Editing an antibody against anaphase-promoting complex subunit 5

A phenylalanine juts from a helix of anaphase-promoting complex subunit 5 of Rhodosorus marinus, offering its ring to an approaching antibody. Beside it sits a proline, and beyond them lie histidines, aliphatic side chains and a scattering of charges. What should an antibody Fv put against such a surface?

Target sequence: MLAKIHLFLGQQHEALLKIRQITPFALNALPCRYRGEHHLTHAMCMAESDGHAYEEIVAELDRARTSFEKASYLTGYLETEILAAKTADRFSKQKERDQAAREARSISKRIGAAARKLPMVELGRLLSLAAMN

Starting Fv: VH: QVQLVESGGGVVQPGRSLRLSCAASGFTFSDYNMHWVRQTTGKGLEWVAIIFVDGNKTYYADSVKGRLTISRDNSKNTLYLQMNSLRVEDTALYYCARLYNPFQLSPGERPIWGQGTMVTVSS VL: DIQMTQSPSTLSASVGDRVTITCRASQSVDDYLAWYQQKPGKAPNLLIYKASYLQSGVPSRFSGSGSGTEFTLTISSLQPDDFATYYCQQEDQGVTFGQGTRVEIK

This is the structural model for those sequences.
């Protein structure tokens, strides 16, 4: 949570410090939604940093996807697929990009049916960050 | 340049206490979770405890829970292990360590180990 | 605590041999597994992190594979500098080391 706020403010180093305070066994004691948010935020930090392999970022995205799916947290799941598409595009993984974009559109339709519960600013921000235009 | 130096080991009788210290230098100590790991020729490496960056979270191996206490003083760049009710099976070389954390974002960062301090518990 | 069991405990090999060491967890540790090399009188040195990623500066003859409960460290062509003891370490639920595998000159 705090790490995502730092990323929105462009404070990538502070986001890294917050993530560093977590280990896998402390993380596994948290509810699935918060585990998903952790893995997604870690993937975001890695994607913004140099020196990370595509496969390393995708492994964190897969963990986020699994956690959000178990939690039935569609907003987190959508954000994860958007980052998956952007990451795949950056690394010239066209097949993987197209698959993530299809999944994101599917989730977005499911959210659209419930979109009146999600603040318009938050939904607009998530969709505008996607490389899916 | 990056260094961990343990001290406080020695020979003690069963049931007695010792306090180990670890002085850190060459890196920002307060940014990292820290560990104690011990080693014997018979059992190899055995993890003992972790303390988180702010000192508020700690976890222990089942074999030491309730007897050993990890603590840190970030203002002194120092890690501690208070060892109470010592047993013969606690005899080991005790390392202070910064272990690899898979959620660190610098995959080239190396774990750091001290040279170890020897604790011998015998009658 | 999760138990980590390495096999073999001791391995005799010649320079140029392909060496395989296995590590088995008593329950799944996902890919939160590291491999260390330790030489006598020295602290352990990280080789592989997250089951399969090579640490910076480690020769490419080292590789790791596996996930869940079964993991493998492979040295494709053993060199004189590789005679050492190797440990696996999990950190999915607590931190646990395997008992070690000593690689000796045949």
């Amino acid at each position: 949570m705090l790490a995502k706020i730092h990323l929105f403010l462009g404070q990538q180093h502070e986001a890294l410090l917050k993530i560093r305070q977590i280990t896998p066994f402390a993380l596994n004691a948290l509810p699935c939604r918060y585990r998903g948010e952790h893995h997604l935020t870690h993937a975001m930090c890695m994607a913004e940093s140099d020196g990370h392999a595509y496969e390393e970022i995708v492994a964190e995205l897969d963990r986020a996807r699994t956690s959000f799916e178990k939690a039935s947290y569609l907003t987190g799941y959508l954000e994860t697929e958007i980052l998956a598409a952007k990451t795949a595009d950056r690394f010239s993984k066209q097949k993987e990009r197209d698959q993530a974009a299809r999944e994101a559109r599917s989730i977005s339709k499911r959210i659209g049916a419930a979109a009146r519960k999600l603040p318009m600013v938050e939904l607009g921000r998530l969709l505008s960050l996607a490389a899916m235009n | 340049q990056v260094q961990l130096v343990e001290s406080g080991g020695g020979v003690v009788q069963p049931g007695r206490s010792l306090r180990l210290s670890c002085a850190a230098s060459g890196f920002t100590f307060s940014d990292y979770n820290m560990h104690w790991v011990r080693q014997t020729t018979g059992k190899g490496l055995e993890w003992v405890a972790i303390i988180f960056v702010d000192g508020n979270k700690t976890y222990y191996a089942d074999s030491v829970k309730g007897r050993l206490t990890i603590s840190r003083d970030n203002s002194k760049n120092t890690l501690y292990l208070q060892m109470n009710s010592l047993r013969v099976e606690d005899t080991a070389l005790y390392y202070c360590a910064r272990l690899y954390n898979p959620f660190q974002l610098s995959p080239g960062e190396r774990p750091i180990w001290g040279q170890g301090t020897m604790v011998t518990v015998s009658s | 605590d999760i138990q980590m069991t390495q096999s073999p405990s001791t391995l005799s090999a010649s320079v140029g041999d392909r060496v395989t060491i296995t590590c088995r967890a008593s329950q799944s540790v996902d890919d939160y597994l590291a491999w260390y090399q330790q030489k006598p009188g020295k602290a352990p040195n990280l080789l592989i992190y997250k089951a399969s990623y090579l640490q910076s500066g480690v020769p490419s003859r080292f590789s790791g594979s596996g996930s869940g409960t079964e993991f493998t460290l492979t040295i494709s062509s053993l060199q004189p500098d590789d005679f050492a003891t190797y440990y696996c370490q999990q950190e999915d639920q607590g931190v646990t080391f395997g008992q070690g595998t000593r690689v000796e000159i045949k």

The structures, and whether each edit raises or lowers binding, are computed predictions that no experiment has checked. Numbering runs sequentially along each chain. Antibody residues are marked heavy or light, and all others belong to the target.

At the start, that phenylalanine, Phe25, rests against heavy Ile50 and Tyr59. Heavy CDR-H3 covers Pro24 and the nearby histidines, while light Asp30 and Asp31 pair with Arg63. Each variant is built on the best design so far, the incumbent, and compared with it.

What happens with heavy L105I, in CDR-H3?

Prediction: binding is essentially unchanged, and the starting design stays. Isoleucine keeps leucine's contacts with Leu16 and Cys45 and its backbone hydrogen bond to His52, but gives up His42. This patch seems to accept either branched shape.

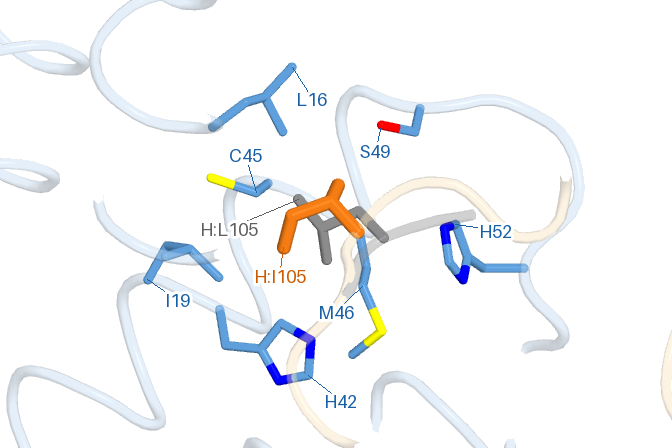
Heavy L105I near Leu16, His42 and Cys45, with the old side chain gray, the new one orange and target residues blue. Only one of the repeated predictions is pictured each time, with dashes for its possible hydrogen bonds; a bond that most other predictions lack is treated as absent in the text.

How about heavy Y59S with light E91D and G94R?

Prediction: the variant scores far below the incumbent and is dropped. Beforehand, heavy Tyr59 lies against Phe25, and in CDR-L3 light Glu91 meets Pro24 while light Gly94 grazes Phe25. The variant cannot be placed reliably on the target. Removing a ring and adding a charge beside Phe25 may spoil a nonpolar contact, though no edit is isolated.

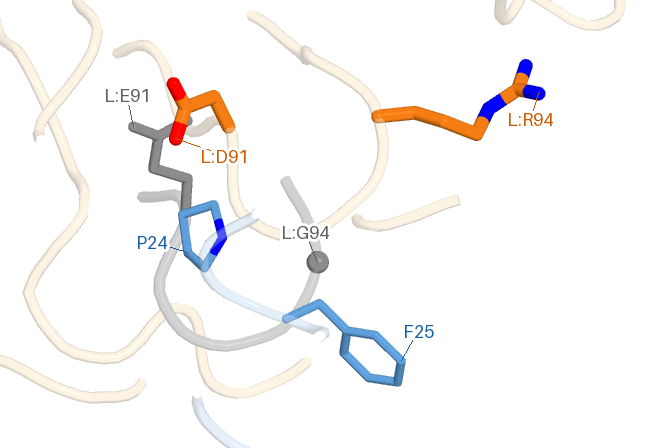
Light E91D and G94R beside Pro24 and Phe25.

Does light Q93N, which shortens a CDR-L3 amide by one carbon, matter?

Prediction: it is expected to hurt, so glutamine stays. Light Gln93 only brushes Phe25, and the variant yields no dependable structure. The contacts do not explain the loss.

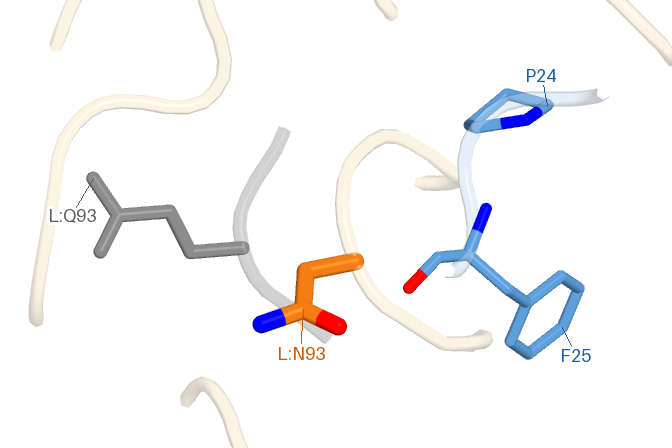
Light Q93N beside Pro24 and Phe25.

What follows from heavy F52Y with light Y53F and D92N?

Prediction: binding is improved, and this becomes the incumbent. In CDR-H2, heavy Tyr52 trades phenylalanine's packing against Gln21, Thr23 and Ala26 for a hydrogen bond to Thr23. In CDR-L2, light Phe53 loses tyrosine's bond to the Glu56 backbone but lies along both Glu55 and Glu56. Light Asn92 keeps aspartate's hydrogen bonds to Phe25 and Asn28 without the charge. Elsewhere, heavy Tyr32 gains a bond to Arg20 and light Tyr49 to Glu56. The credit belongs to the set.

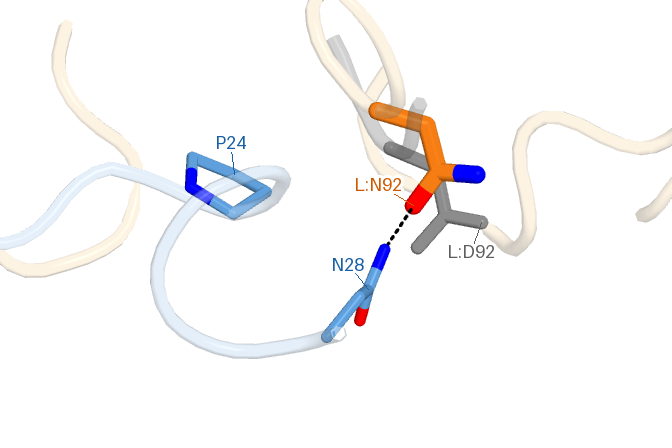
Light D92N near Pro24 and Asn28.

And if light G94L gives that CDR-L3 position a side chain?

Prediction: the variant scores above the incumbent and replaces it. Where glycine hardly reaches Phe25, leucine settles against the ring. The backbone hydrogen bond between light Asn92 and Phe25 is lost, so the added nonpolar contact probably outweighs it. Here the gain can be assigned to a single edit.

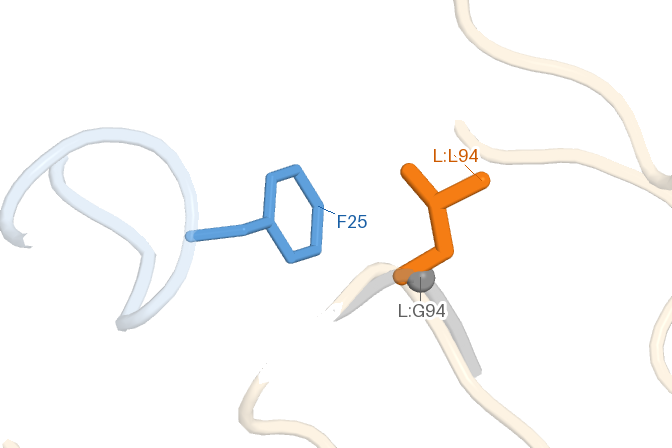
Light G94L beside Phe25.

What do heavy V53A, L105I and E109D do together?

Prediction: they are expected to help, and all are carried forward. Heavy Ala53 still touches Gln21, heavy Ile105 exchanges Leu16 for Ile19, and heavy Asp109 holds the salt bridge to Arg20 on a shorter arm. Heavy Asp31 gains a salt bridge to Arg20 and a backbone bond to Gln21, while heavy Tyr32 loses its bond to Arg20. Since heavy L105I alone makes little difference in the starting design, the other edits or the combination may be responsible.

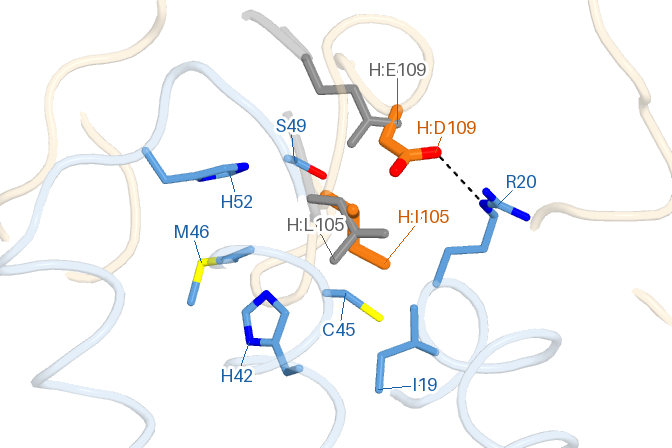
Heavy L105I and E109D among Ile19, Arg20, Cys45 and His52.

Where does heavy F103V with light Y49W and L94R lead?

Prediction: by the model this variant is far less likely to bind, and it is set aside. In the incumbent, heavy Phe103 of CDR-H3 nestles among Ile22, Pro24, Leu27, His38, His39 and His42. Light Tyr49, in the framework, bonds to Glu56, and light Leu94 covers Phe25. No trustworthy complex emerges after the edits. Valine is plausibly too small for that pocket, but either light edit could also contribute.

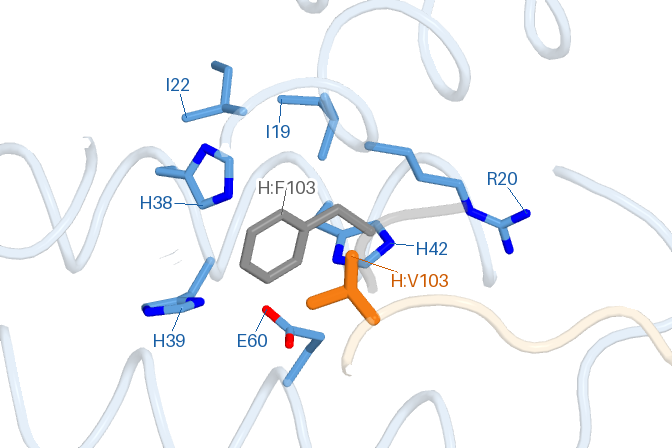
Heavy F103V among Ile22, His38, His39 and His42.

What about heavy G108S with light Y49F, E91A and Q93N?

Prediction: this set scores above the incumbent and takes its place. Heavy position 108 has no lasting target contact before or after. Light Phe49 stays against Glu56 without tyrosine's hydrogen bond, light Ala91 largely withdraws from Pro24, and light Asn93 sits closer against Phe25. Heavy Asp31 also picks up His13. Removing a charge beside the nonpolar Pro24 may be useful. Notice that light Q93N, unfavorable alone, is now part of a gain: either its surroundings matter or its companions outweigh it.

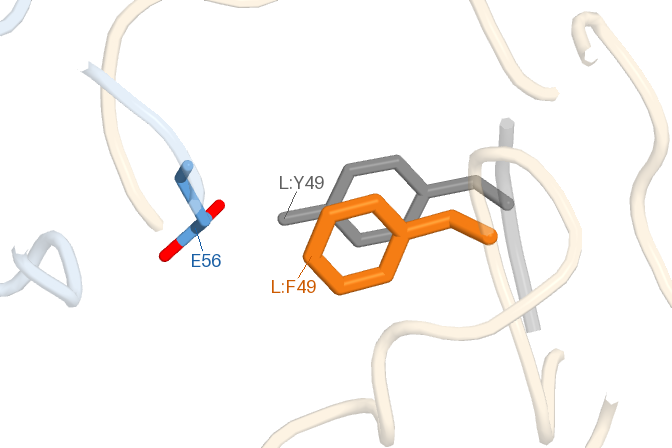
Light Y49F beside Glu56.

How does heavy P102Y with light F53R and L94G fare?

Prediction: binding is sharply reduced, and the incumbent stands. The edits replace heavy Pro102 against Pro24, light Phe53 along Glu55 and Glu56, and light Leu94 on Phe25. The new arrangement is too uncertain to read. Glycine undoes an earlier gain and tyrosine may crowd Pro24; whatever arginine offers the glutamates does not rescue the set.

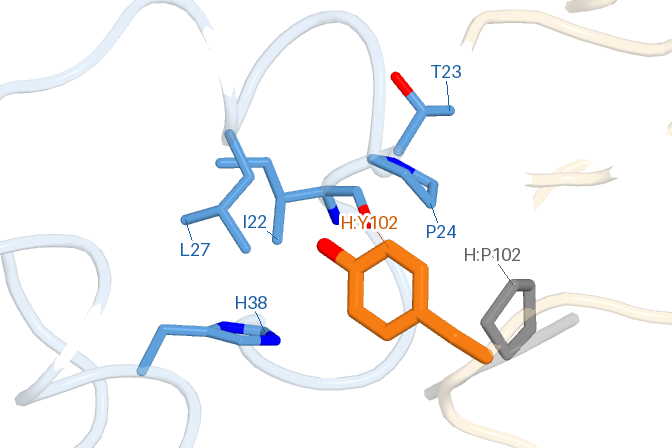
Heavy P102Y, laid onto the earlier design's pose, near Thr23, Pro24 and Leu27.

What if tyrosines are exchanged through heavy Y32F and Y59R and light Y32L?

Prediction: the variant falls far below the incumbent and is discarded. Heavy Tyr32 in CDR-H1 normally leans on Arg20, heavy Tyr59 on Phe25, and light Tyr32 in CDR-L1 on Pro24 and Arg63. With no reliable model of the replacements, the loss of broad rings around Pro24 and Phe25 is only a likely cause.

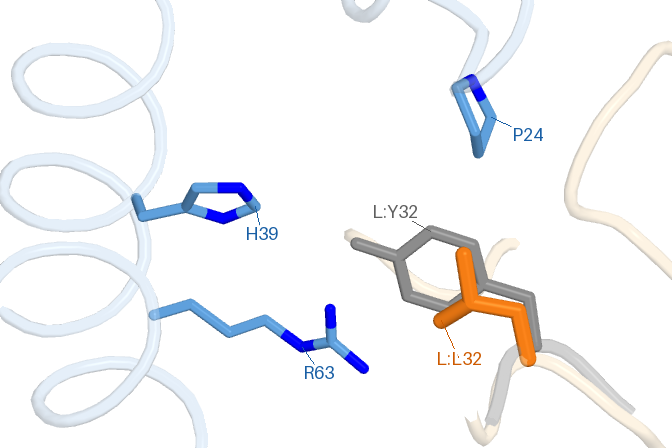
Light Y32L, laid onto the earlier design's pose, near Pro24, His39 and Arg63.

How does CDR-H3 respond to heavy N101K, S106A and D109Y?

Prediction: these edits are expected to hurt badly, and none is kept. Heavy Asn101 bonds to the backbone of Arg20 and heavy Asp109 pairs with its charge, while heavy Ser106 skims Ser49 and His52. The variant's placement is unresolved, but removing an acid and adding a lysine near an arginine could turn attraction into repulsion.

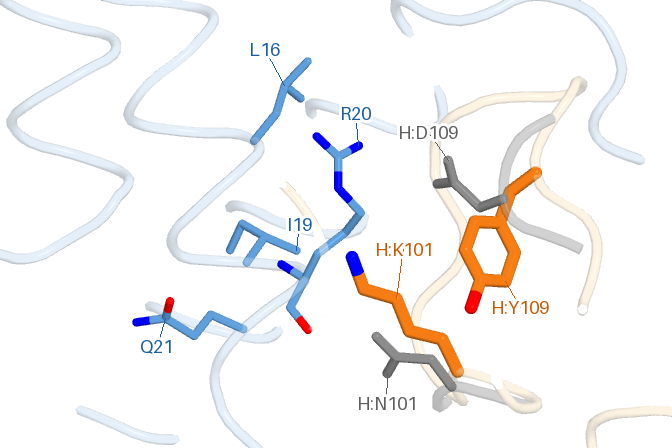
Heavy N101K and D109Y, laid onto the earlier design's pose, near Ile19, Arg20 and Gln21.

What comes of heavy I105L with light N93E and L94G?

Prediction: binding is greatly reduced, so the incumbent remains. Heavy Leu105 keeps isoleucine's contacts and adds His42 and a backbone bond to Ser49. Light Glu93 still meets Phe25, but light Gly94 lets go of it. Given the earlier single edits, uncovering Phe25 is a better suspect than the heavy leucine, perhaps compounded by the new charge beside the ring.

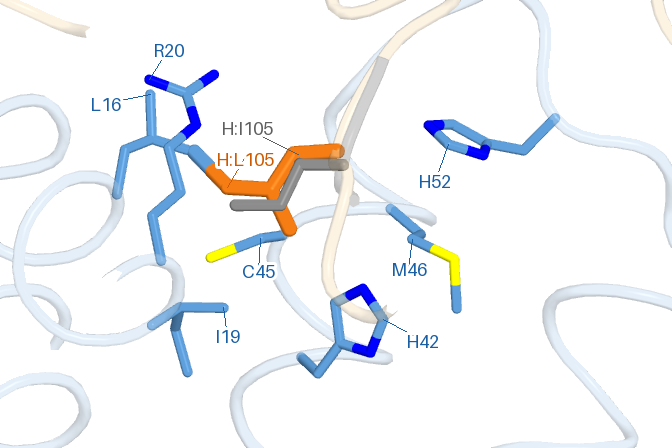
Heavy I105L among Leu16, Ile19, His42 and Cys45.

And heavy D54Y and Y59F with light F49A?

Prediction: the model finds this variant much less likely to bind, and it goes no further. Heavy Asp54 in CDR-H2 hydrogen-bonds to Gln21 through backbone and side chain, whereas tyrosine scarcely reaches it. Light Ala49 loses Glu56, and heavy Tyr52 loosens from Ile22 and the Thr23 backbone. Heavy Phe59 preserves the Phe25 contact, so the other edits look more responsible.

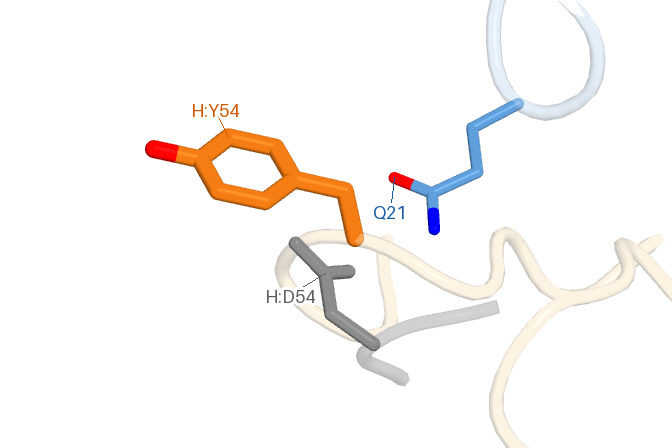
Heavy D54Y beside Gln21, with the old binder laid onto the new pose.

What is the effect of heavy D31K, I50V and P107R?

Prediction: the variant scores about level with the incumbent, which is retained. Heavy Lys31 touches His13 but loses aspartate's hydrogen bonds to His13 and Arg20, and heavy Val50 drops a faint contact with Thr23. Where proline skims Asp50 and Gly51, heavy Arg107 bonds to the Gly51 backbone and forms a salt bridge with Glu56. Gains and losses may cancel.

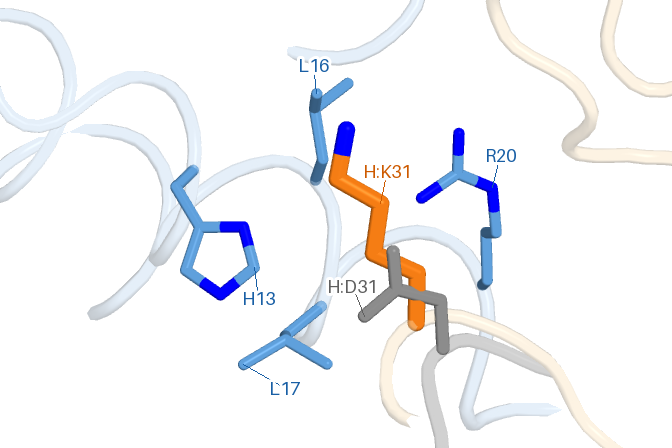
Heavy D31K near His13, Leu17 and Arg20.

What does light K50Q change in CDR-L2?

Prediction: binding is about the same, and the edit is not adopted. Lysine pairs with Glu60 but also sits near the positive Arg63, while glutamine only grazes Ala59 and Arg63. An attraction and a repulsion probably disappear together.

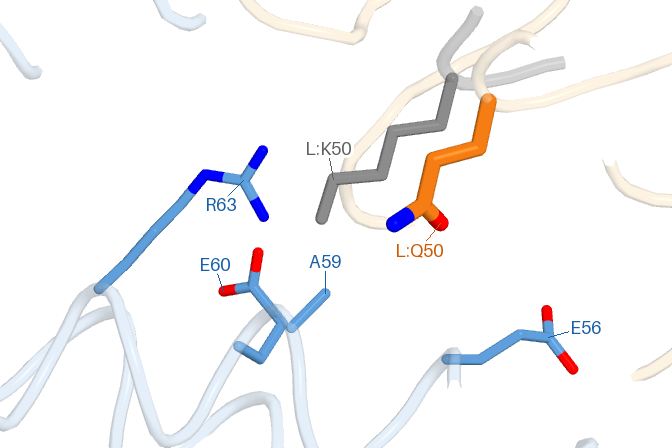
Light K50Q near Ala59, Glu60 and Arg63.

The best design overall is the incumbent set by the eighth variant, and its predicted binding is far above that of the start. It carries heavy F52Y, V53A, L105I, G108S and E109D, with light Y49F, Y53F, E91A, D92N, Q93N and G94L.

Final Fv: VH: QVQLVESGGGVVQPGRSLRLSCAASGFTFSDYNMHWVRQTTGKGLEWVAIIYADGNKTYYADSVKGRLTISRDNSKNTLYLQMNSLRVEDTALYYCARLYNPFQISPSDRPIWGQGTMVTVSS VL: DIQMTQSPSTLSASVGDRVTITCRASQSVDDYLAWYQQKPGKAPNLLIFKASFLQSGVPSRFSGSGSGTEFTLTISSLQPDDFATYYCQQANNLVTFGQGTRVEIK

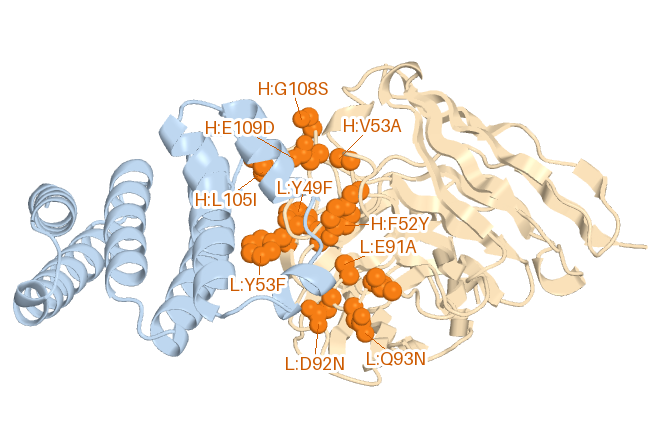
The whole final complex, with the target pale blue, the antibody pale orange and side chains that differ from the start as orange spheres.

So what does this target want? The predictions most directly favor nonpolar cover for Phe25, supplied by leucine at light 94. With less certainty, because the edits come in groups, they favor rings at heavy 59 and light 32, proline at heavy 102 against Pro24, and phenylalanine at heavy 103 in the histidine-lined pocket. Heavy 105 appears to take either leucine or isoleucine.

Around that core, they favor polar partners for the stretch from Arg20 to Thr23: an acid at heavy 109, asparagine at heavy 101, aspartate at heavy 54 and tyrosine at heavy 52. Rings at light 49 and 53 suit Glu56, the acids at light 30 and 31 face Arg63 but go untested, and the salt bridge from light 50 seems dispensable. The changes to avoid, by these predictions, are glycine or arginine at light 94, and combinations that strip the central rings or take away the partners of Arg20 and Gln21.